Reshaping a minibinder against a Sphingomonas helix-turn-helix protein

The surface covered by this binder was a stretch of short helices and connecting loops, with hydrophobic side chains lying among charged ones. It belonged to a DNA binding HTH (helix-turn-helix) domain-containing protein from Sphingomonas, and the sequence used may be just one domain.

Target: MPIEMPRMMGLQTAYEILGGKKALADALGVCVRSLNHKLNADRGVSNLDLFVTAKTLETRGTKMLEHAAKLRAVLADNQVARR

The starting minibinder, 94 residues long: MSKEELKEFVLENLEKLKEKFRKKVPKEFPEEDRDVAMDYYYYLVQKILDPEVTLEDYKFTEEELKLIEELEDKIKKIFKKVIEELEEEEEEEQ

Computed backbone of the complex, before any changes:
């Protein structure tokens, strides 16, 4: 298996989670064409790419968990009110 | 600031530096140059963190390379200014 394949798949999964290539490109600070070169193995995926991508996902995940908790709180309040 | 200190400073402040540089881009560059300015900024950051990285590894197109040749000195000046401004802000908080 090529060494670059796990790195490229990592970036692909990340941009799918973030909602598109533009979202990941913006997080990295590069244009979409530059990101596509990385995804096509034309340009190496650096440790910086992985670090920034992971940090971006961590920030998104924290916000998602916080919002999920708020939704569960609303659900619990509605259940109590109906009783 | 030593090379090791700069590397640590850049790594610790990646998002702040990016946003500070991004905010200057519309004032400093016409729209057609802004993608190259941001991409070259990212290369400069990567070069600080990993000095073995070369411009060739980035596979810029020939058109992009021509723009880089024209804009490189200006981008590097703004990059230095952004680092200096952020460094001064951190010292003021101490």
């Amino acid at each position: 298996m090529p060494i670059e394949m796990p790195r490229m798949m990592g970036l692909q999964t990340a941009y799918e989670i973030l909602g598109g290539k533009k979202a990941l490109a913006d997080a990295l600070g590069v244009c979409v064409r530059s990101l596509n070169h990385k995804l096509n193995a034309d340009r190496g995926v650096s440790n910086l790419d992985l670090f920034v991508t992971a940090k971006t996902l961590e920030t998104r995940g924290t916000k998602m968990l916080e919002h999920a908790a708020k939704l569960r709180a609303v659900l619990a309040d509605n259940q109590v009110a109906r009783r | 600031m030593s090379k090791e200190e700069l590397k640590e400073f850049v790594l610790e402040n990646l998002e702040k530096l990016k946003e500070k540089f991004r905010k200057k881009v519309p004032k400093e560059f016409p729209e057609e140059d802004r993608d190259v300015a941001m991409d070259y900024y990212y290369y400069l950051v990567q070069k600080i963190l990993d000095p073995e990285v070369t411009l060739e590894d980035y596979k810029f197109t020939e058109e992009e390379l021509k723009l880089i040749e024209e804009l490189e000195d200006k981008i590097k000046k703004i990059f230095k200014k952004v680092i200096e401004e952020l460094e001064e802000e951190e010292e003021e908080e101490q």

Binding was never measured, so every structure and outcome here is a computed prediction. At the start, the binder's first two helices lay against target residues Asp26 to Cys31 and Ser46 to Phe51, the following loop met target Asp42 and Arg43, and the third helix reached target Arg33. Each mutant was made from the best design so far, the incumbent.

The first mutant carried p.Asp39Met in helix 2, where the aspartate had rested against target Val30 and hydrogen-bonded to the backbone of Cys31. With this swap, the predicted association seemed to deteriorate. The binder could not be placed reliably, perhaps because methionine could not replace that hydrogen bond.

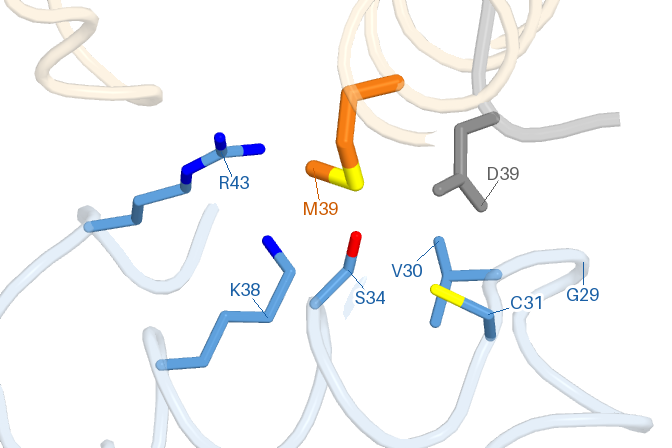
The p.Asp39Met site, with the old side chain gray, the new one orange, and target residues including Val30 and Cys31 blue. The close-ups each come from a single predicted structure, whose polar contacts are dashed; the text follows the consensus of the predictions, so the two can differ.

The swap p.Lys59Gly removed a loop lysine that had touched target Asp42, bonded to its backbone, and used its own backbone to bond to Arg43. With glycine in place, the binder was predicted to outperform the incumbent, and the swap was kept. Only the Arg43 bond remained, so the loop may have gained more from glycine's conformational freedom than it lost with the side chain.

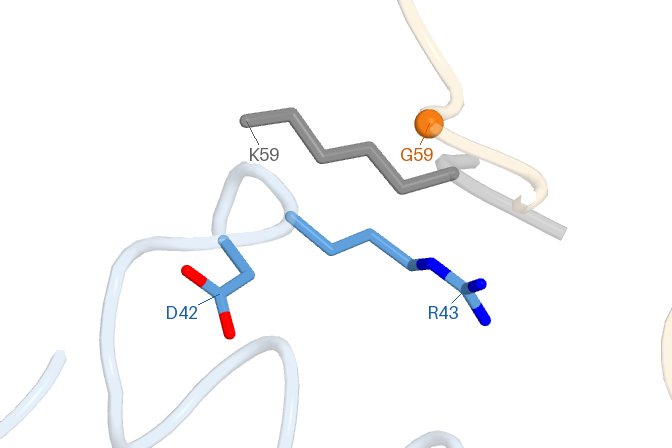
The p.Lys59Gly swap beside target Asp42 and Arg43.

Next came p.Glu12Asp with p.Tyr42His. Binder Glu12 in helix 1 had no lasting target contact, while Tyr42 in helix 2 lay against target Leu28, Val30, Leu48 and Asp49, hydrogen-bonding to the Asp49 side chain and backbone. Engagement was expected to be greatly enhanced, and both swaps were carried forward. Binder His42 retained target Val30, Leu48 and the Asp49 side-chain bond, Asp12 made no steady contact, and binder Leu11 lost target Phe51. The smaller ring may have suited this partly polar site, though neither swap was tested alone.

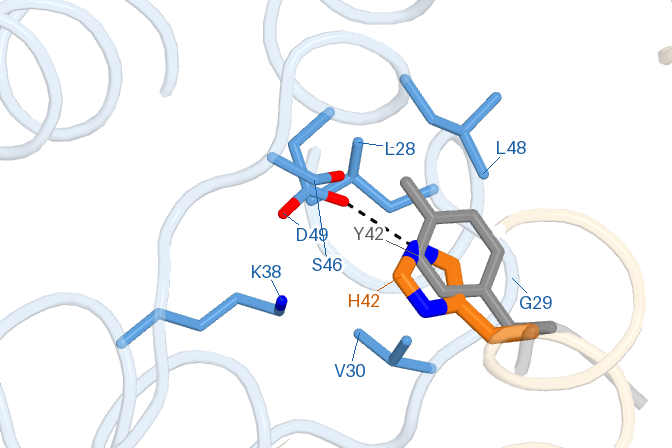
The p.Tyr42His swap among target Leu28, Val30, Leu48 and Asp49.

In helix 1, p.Arg22Glu replaced an arginine that was by then hydrogen-bonded to the backbone of target Asp26. The modelled association deteriorated sharply, and no dependable binding arrangement emerged. Glutamate cannot donate a hydrogen bond to a backbone carbonyl, and the nearby aspartate may also have repelled it.

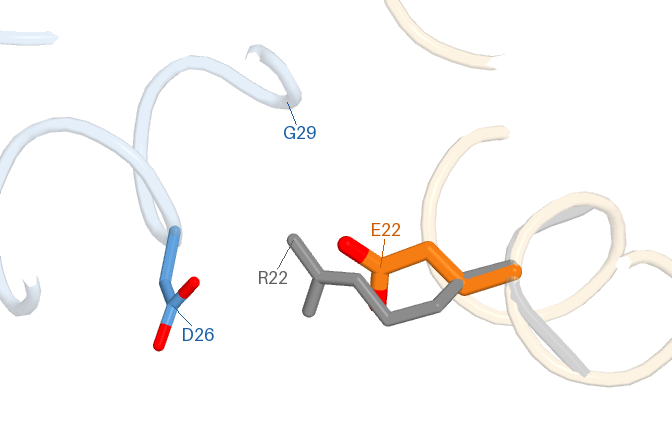
The p.Arg22Glu mutant laid onto the earlier pose, near target Asp26 and Gly29.

The swap p.Asp35Asn altered a helix 2 residue that leaned on target Cys31. This binder was predicted to fall far short of the incumbent, and its position on the target became uncertain. Since asparagine is nearly the same size, the lost negative charge may have mattered, although the Cys31 contact alone did not explain the result.

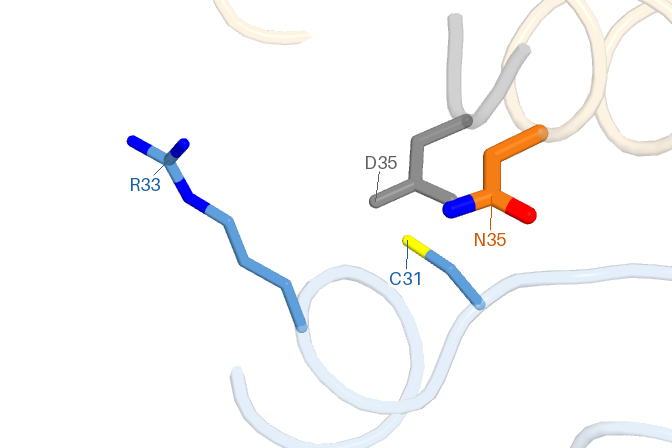
The p.Asp35Asn swap with target Cys31 and Arg33.

In the loop, p.Gly59Tyr put a ring on the residue whose backbone bonded to target Arg43. Engagement was expected to be severely impaired. No convincing complex formed in the model, plausibly because tyrosine disfavored a loop shape that glycine allowed.

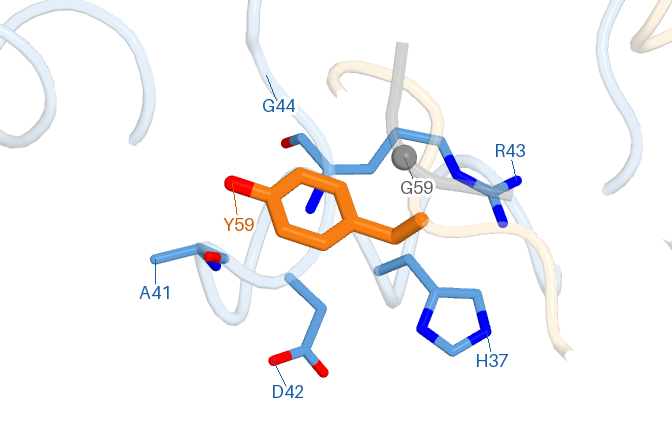
The p.Gly59Tyr mutant overlaid on the earlier pose, by target Asp42 and Arg43.

The swap p.Asp39Glu lengthened the helix 2 side chain that bonded to the backbone of target Cys31. The predicted association worsened greatly, leaving the binder without a reliable placement. The charge was unchanged, which suggested that the carboxylate needed a particular reach.

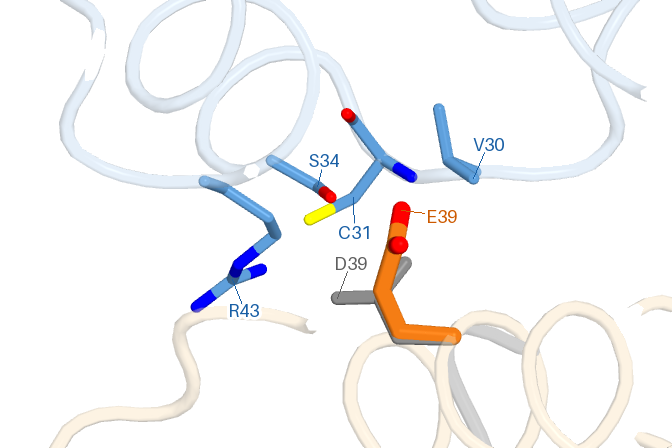
The p.Asp39Glu mutant on the earlier pose, with target Val30, Cys31 and Ser34.

Another mutant combined p.Asp35Met and p.Asp39Pro, replacing the aspartates that respectively touched target Cys31 and bonded to its backbone. It was predicted to underperform the incumbent by a wide margin and could not be positioned with confidence. Proline may have distorted helix 2, but that could not be separated from the loss of either carboxylate.

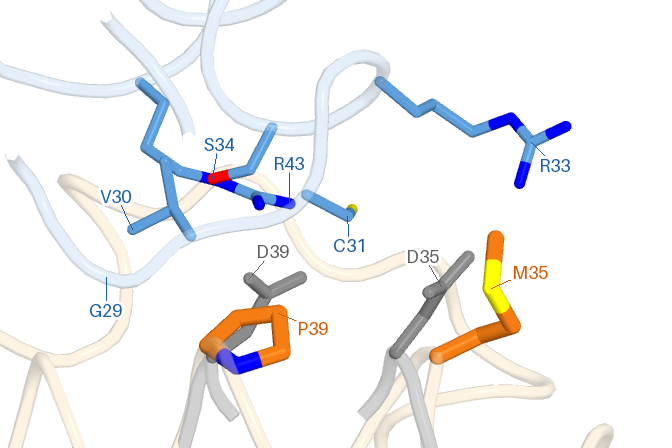
The p.Asp35Met and p.Asp39Pro swaps on the earlier pose, around target Cys31 and Arg33.

In helix 3, p.Glu64Met removed a glutamate whose salt bridge had by then shifted from target Arg33 to Arg43. Computed engagement was badly impaired, with no trustworthy binding mode. Neutral methionine could not form a salt bridge, which probably accounted for the loss.

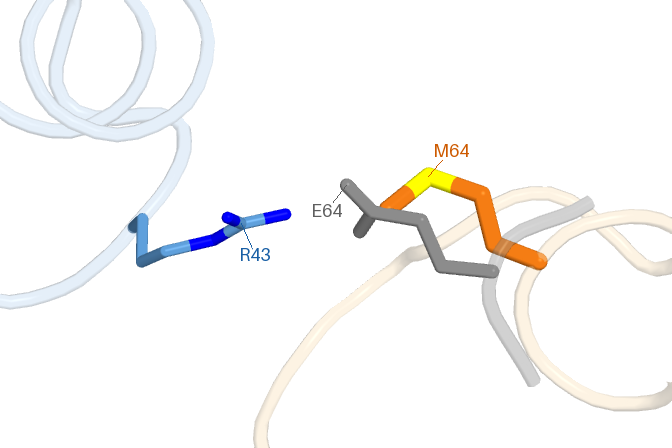
The p.Glu64Met mutant superposed on the earlier pose, beside target Arg43.

The swap p.Arg22Ile returned to the binder arginine that bonded to the backbone of target Asp26. With it, the predicted association seemed to weaken. Isoleucine only grazed target Gly29, binder Met38 moved from Gly29 to Val30, and binder Asp39 gained a salt bridge to target Arg43. These changes apparently did not make up for the missing hydrogen bond.

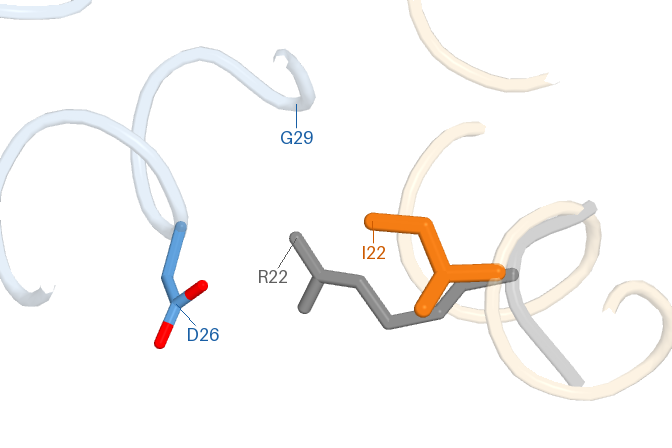
The p.Arg22Ile swap near target Asp26 and Gly29.

Then p.Leu14Ile was paired with p.Gly59Glu. The helix 1 leucine had sat against target Leu48 and Phe51, and the glycine backbone had bonded to target Arg43. In the prediction, this binder trailed far behind the incumbent and found no clear seat. Either the branching of isoleucine near the backbone or the loss of glycine's flexibility could have been responsible.

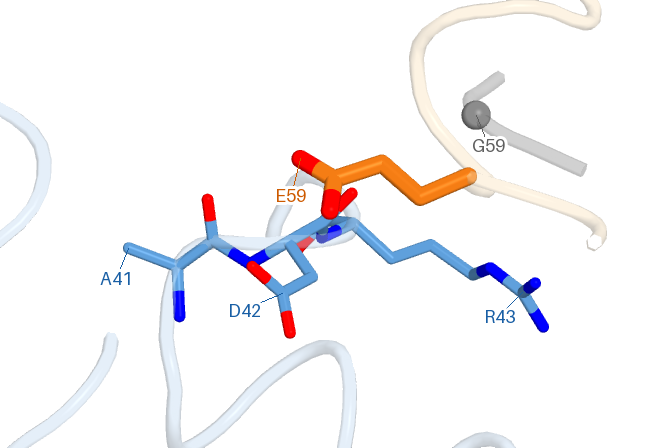
The p.Gly59Glu swap laid onto the earlier pose, with target Ala41, Asp42 and Arg43.

The pair p.Asp39Asn and p.Thr61Ser changed the partner of the target Cys31 backbone and a loop threonine that brushed target His37 and Arg43. Engagement was expected to suffer greatly, and the complex was poorly defined. That fitted a need for aspartate at binder position 39, though the serine may have contributed.

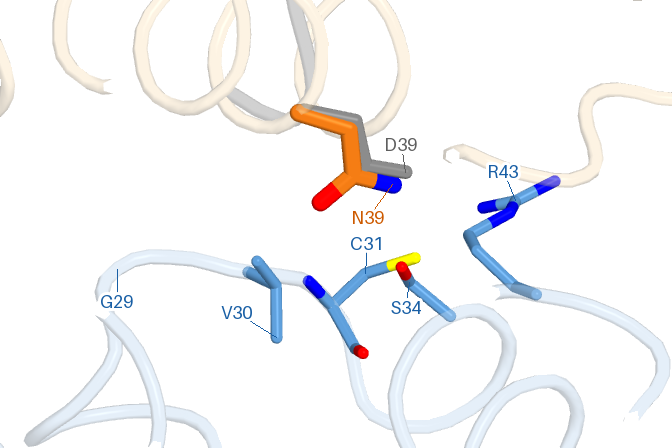
The p.Asp39Asn swap on the earlier pose, facing target Val30 and Cys31.

On its own, p.Asp39Ser put a small hydroxyl where the carboxylate had bonded to the target Cys31 backbone. The modelled association deteriorated steeply, without a credible placement. Serine probably lacked both the reach and the charge that this site favored.

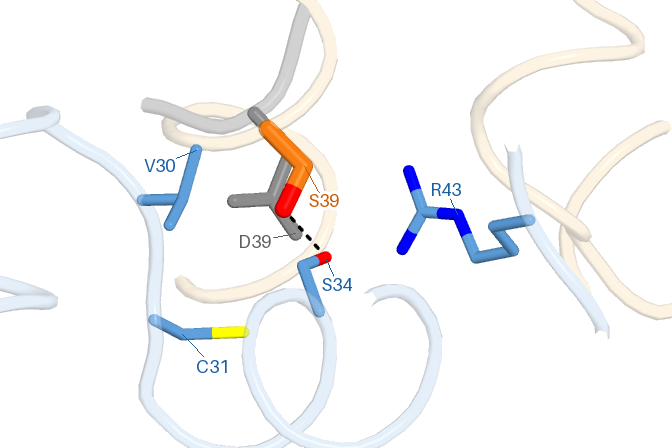
The p.Asp39Ser swap alongside target Val30, Cys31 and Ser34.

The swap p.Leu14Tyr enlarged the helix 1 residue lying against target Leu48 and Phe51. With tyrosine in place, the binder was predicted to outperform the incumbent, and it took over. The ring nestled against target Leu28, Leu48 and Val52, the residue hydrogen-bonded to the Leu28 backbone, and binder Leu11 regained target Phe51. Tyrosine probably suited a hydrophobic patch with a polar backbone group at its edge.

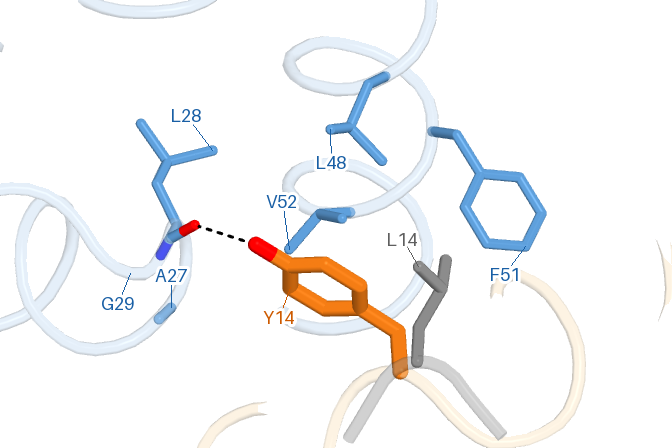
The p.Leu14Tyr swap among target Leu28, Leu48, Phe51 and Val52.

The next mutant joined p.Tyr41Met in helix 2 to p.Asp50Glu in the loop. The tyrosine had skimmed target Gly29, and the aspartate had no persistent target contact. Predicted engagement was enhanced, and both swaps stayed. Binder Met41 still only skimmed Gly29, while Glu50 lightly touched target Asn47. Such faint contacts did not explain the gain or show which swap supplied it.

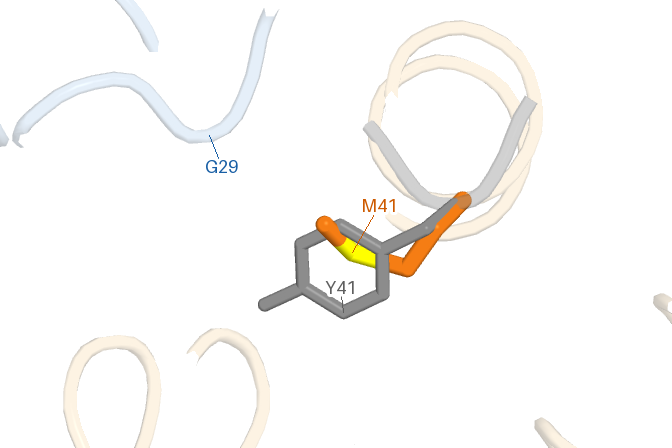
The p.Tyr41Met swap next to target Gly29.

The swaps p.Leu49Phe and p.Glu64Arg changed a helix 2 leucine resting on target Leu48 and the glutamate paired with target Arg43. The computed association deteriorated severely. Binder Phe49 scarcely reached Leu48, Tyr14 lost its contact there, and Arg64 sat close to target Arg33, although binder Asp39 gained a hydrogen bond to target Ser34. Charge repulsion and looser packing were both plausible causes.

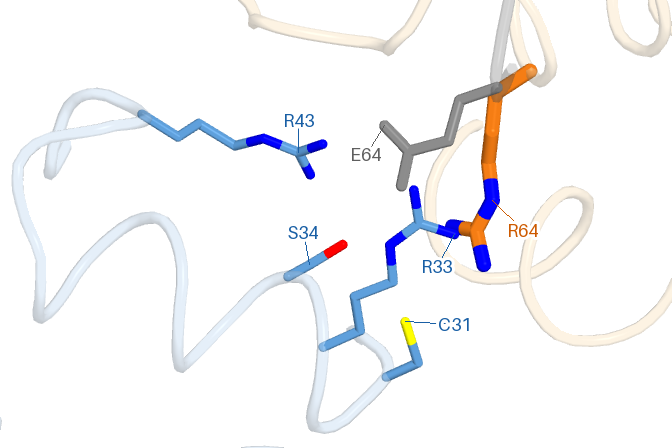
The p.Glu64Arg swap with target Arg33 and Arg43.

Then came p.Lys18Arg with p.Phe60Asp. The helix 1 lysine had bonded to the backbones of target Asp26 and Ala27 and lain against Gly29, while the loop phenylalanine had grazed target Arg43. This binder was predicted to underperform the incumbent. Its Arg18 kept Ala27 and Gly29 but lost the Asp26 bond, and its Asp60 formed salt bridges to target Arg33 and Arg43 and a hydrogen bond to His37. Target Arg43 gained bonds to the backbones of binder Asp57 and Tyr58 but lost its Tyr58 packing and its links to Gly59 and Glu64. The new contacts may have been worth less than those displaced, but neither swap could be singled out.

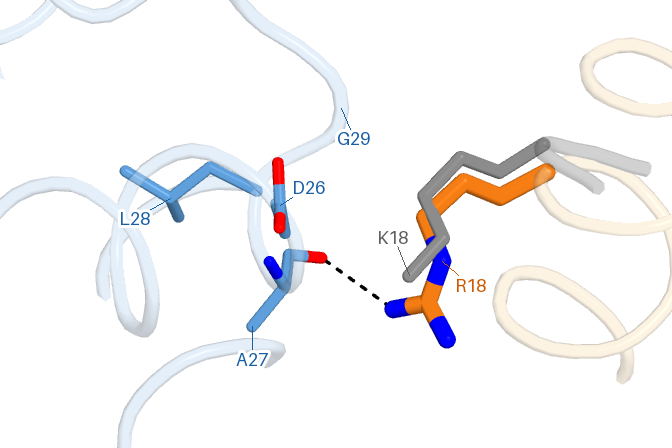
The p.Lys18Arg swap by target Asp26, Ala27 and Gly29.

In helix 1, p.Leu11Val and p.Arg22Tyr replaced the leucine touching target Phe51 and the arginine bonded to the target Asp26 backbone. Engagement was expected to be impaired. Binder Val11 still reached Phe51, but Tyr22 found no steady partner and His42 lost target Leu48. The missing arginine bond was a likely contributor, as in the other swaps there, though valine could not be cleared.

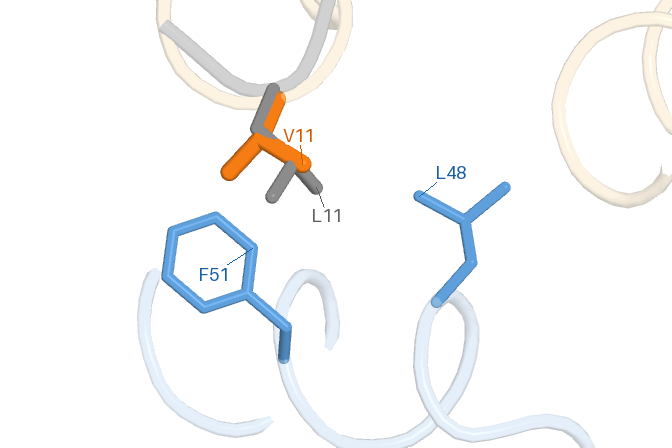
The p.Leu11Val swap near target Leu48 and Phe51.

The pair p.Tyr14His and p.Gly59Ala changed the tyrosine set among target Leu28, Leu48 and Val52 and the glycine bonded to target Arg43. The predicted association deteriorated greatly, and no reliable complex emerged. Histidine may have been too short to reach the Leu28 backbone, or even a methyl group may have hindered the loop.

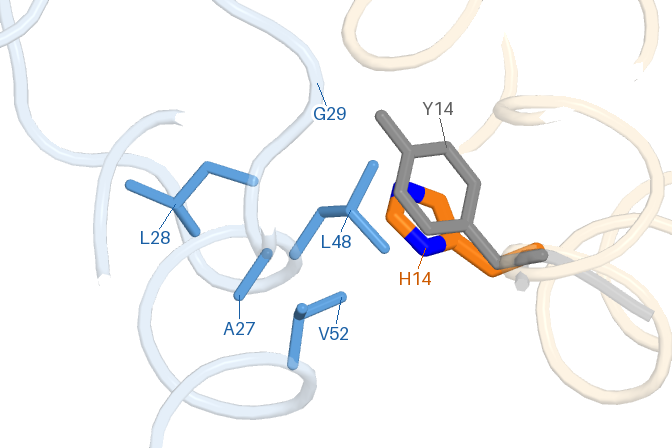
The p.Tyr14His swap amid target Leu28, Leu48 and Val52.

The best design overall carried p.Glu12Asp, p.Leu14Tyr, p.Tyr41Met, p.Tyr42His, p.Asp50Glu and p.Lys59Gly. It was predicted to be far better than the start, with a confidently modelled interface.

Its sequence: MSKEELKEFVLDNYEKLKEKFRKKVPKEFPEEDRDVAMDYMHYLVQKILEPEVTLEDYGFTEEELKLIEELEDKIKKIFKKVIEELEEEEEEEQ

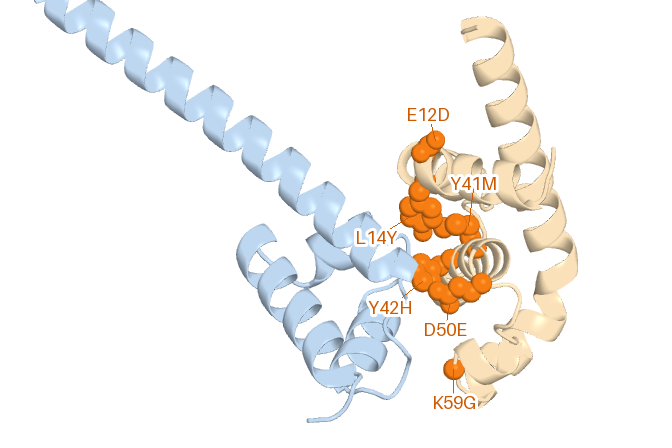
The whole final complex, with the target pale blue, the binder pale orange, and side chains that differ from the start as orange spheres.

Taken together, the predictions favored a binder that covered the target's hydrophobic patch while hydrogen-bonding to its exposed backbone. Binder Leu11 covered target Phe51, and binder Tyr14, His42, Val45 and Leu49 surrounded target Leu48. Tyrosine was preferred to leucine at 14, whereas histidine at 42, bonded to target Asp49, was supported only as part of a pair. The target backbone from Asp26 to Cys31 was best served by long, positive donors at binder positions 18 and 22 and aspartates at 35 and 39. Around target Arg43, the favored binder residues were glycine at 59 and glutamate at 64.

The predictions argued against an acidic or hydrophobic residue at binder position 22, bulk at 59, and losing the negative charge at 64. Even conservative swaps were disfavored beside target Cys31, where the binder appeared to need the charge of aspartate at 35 and its particular reach at 39.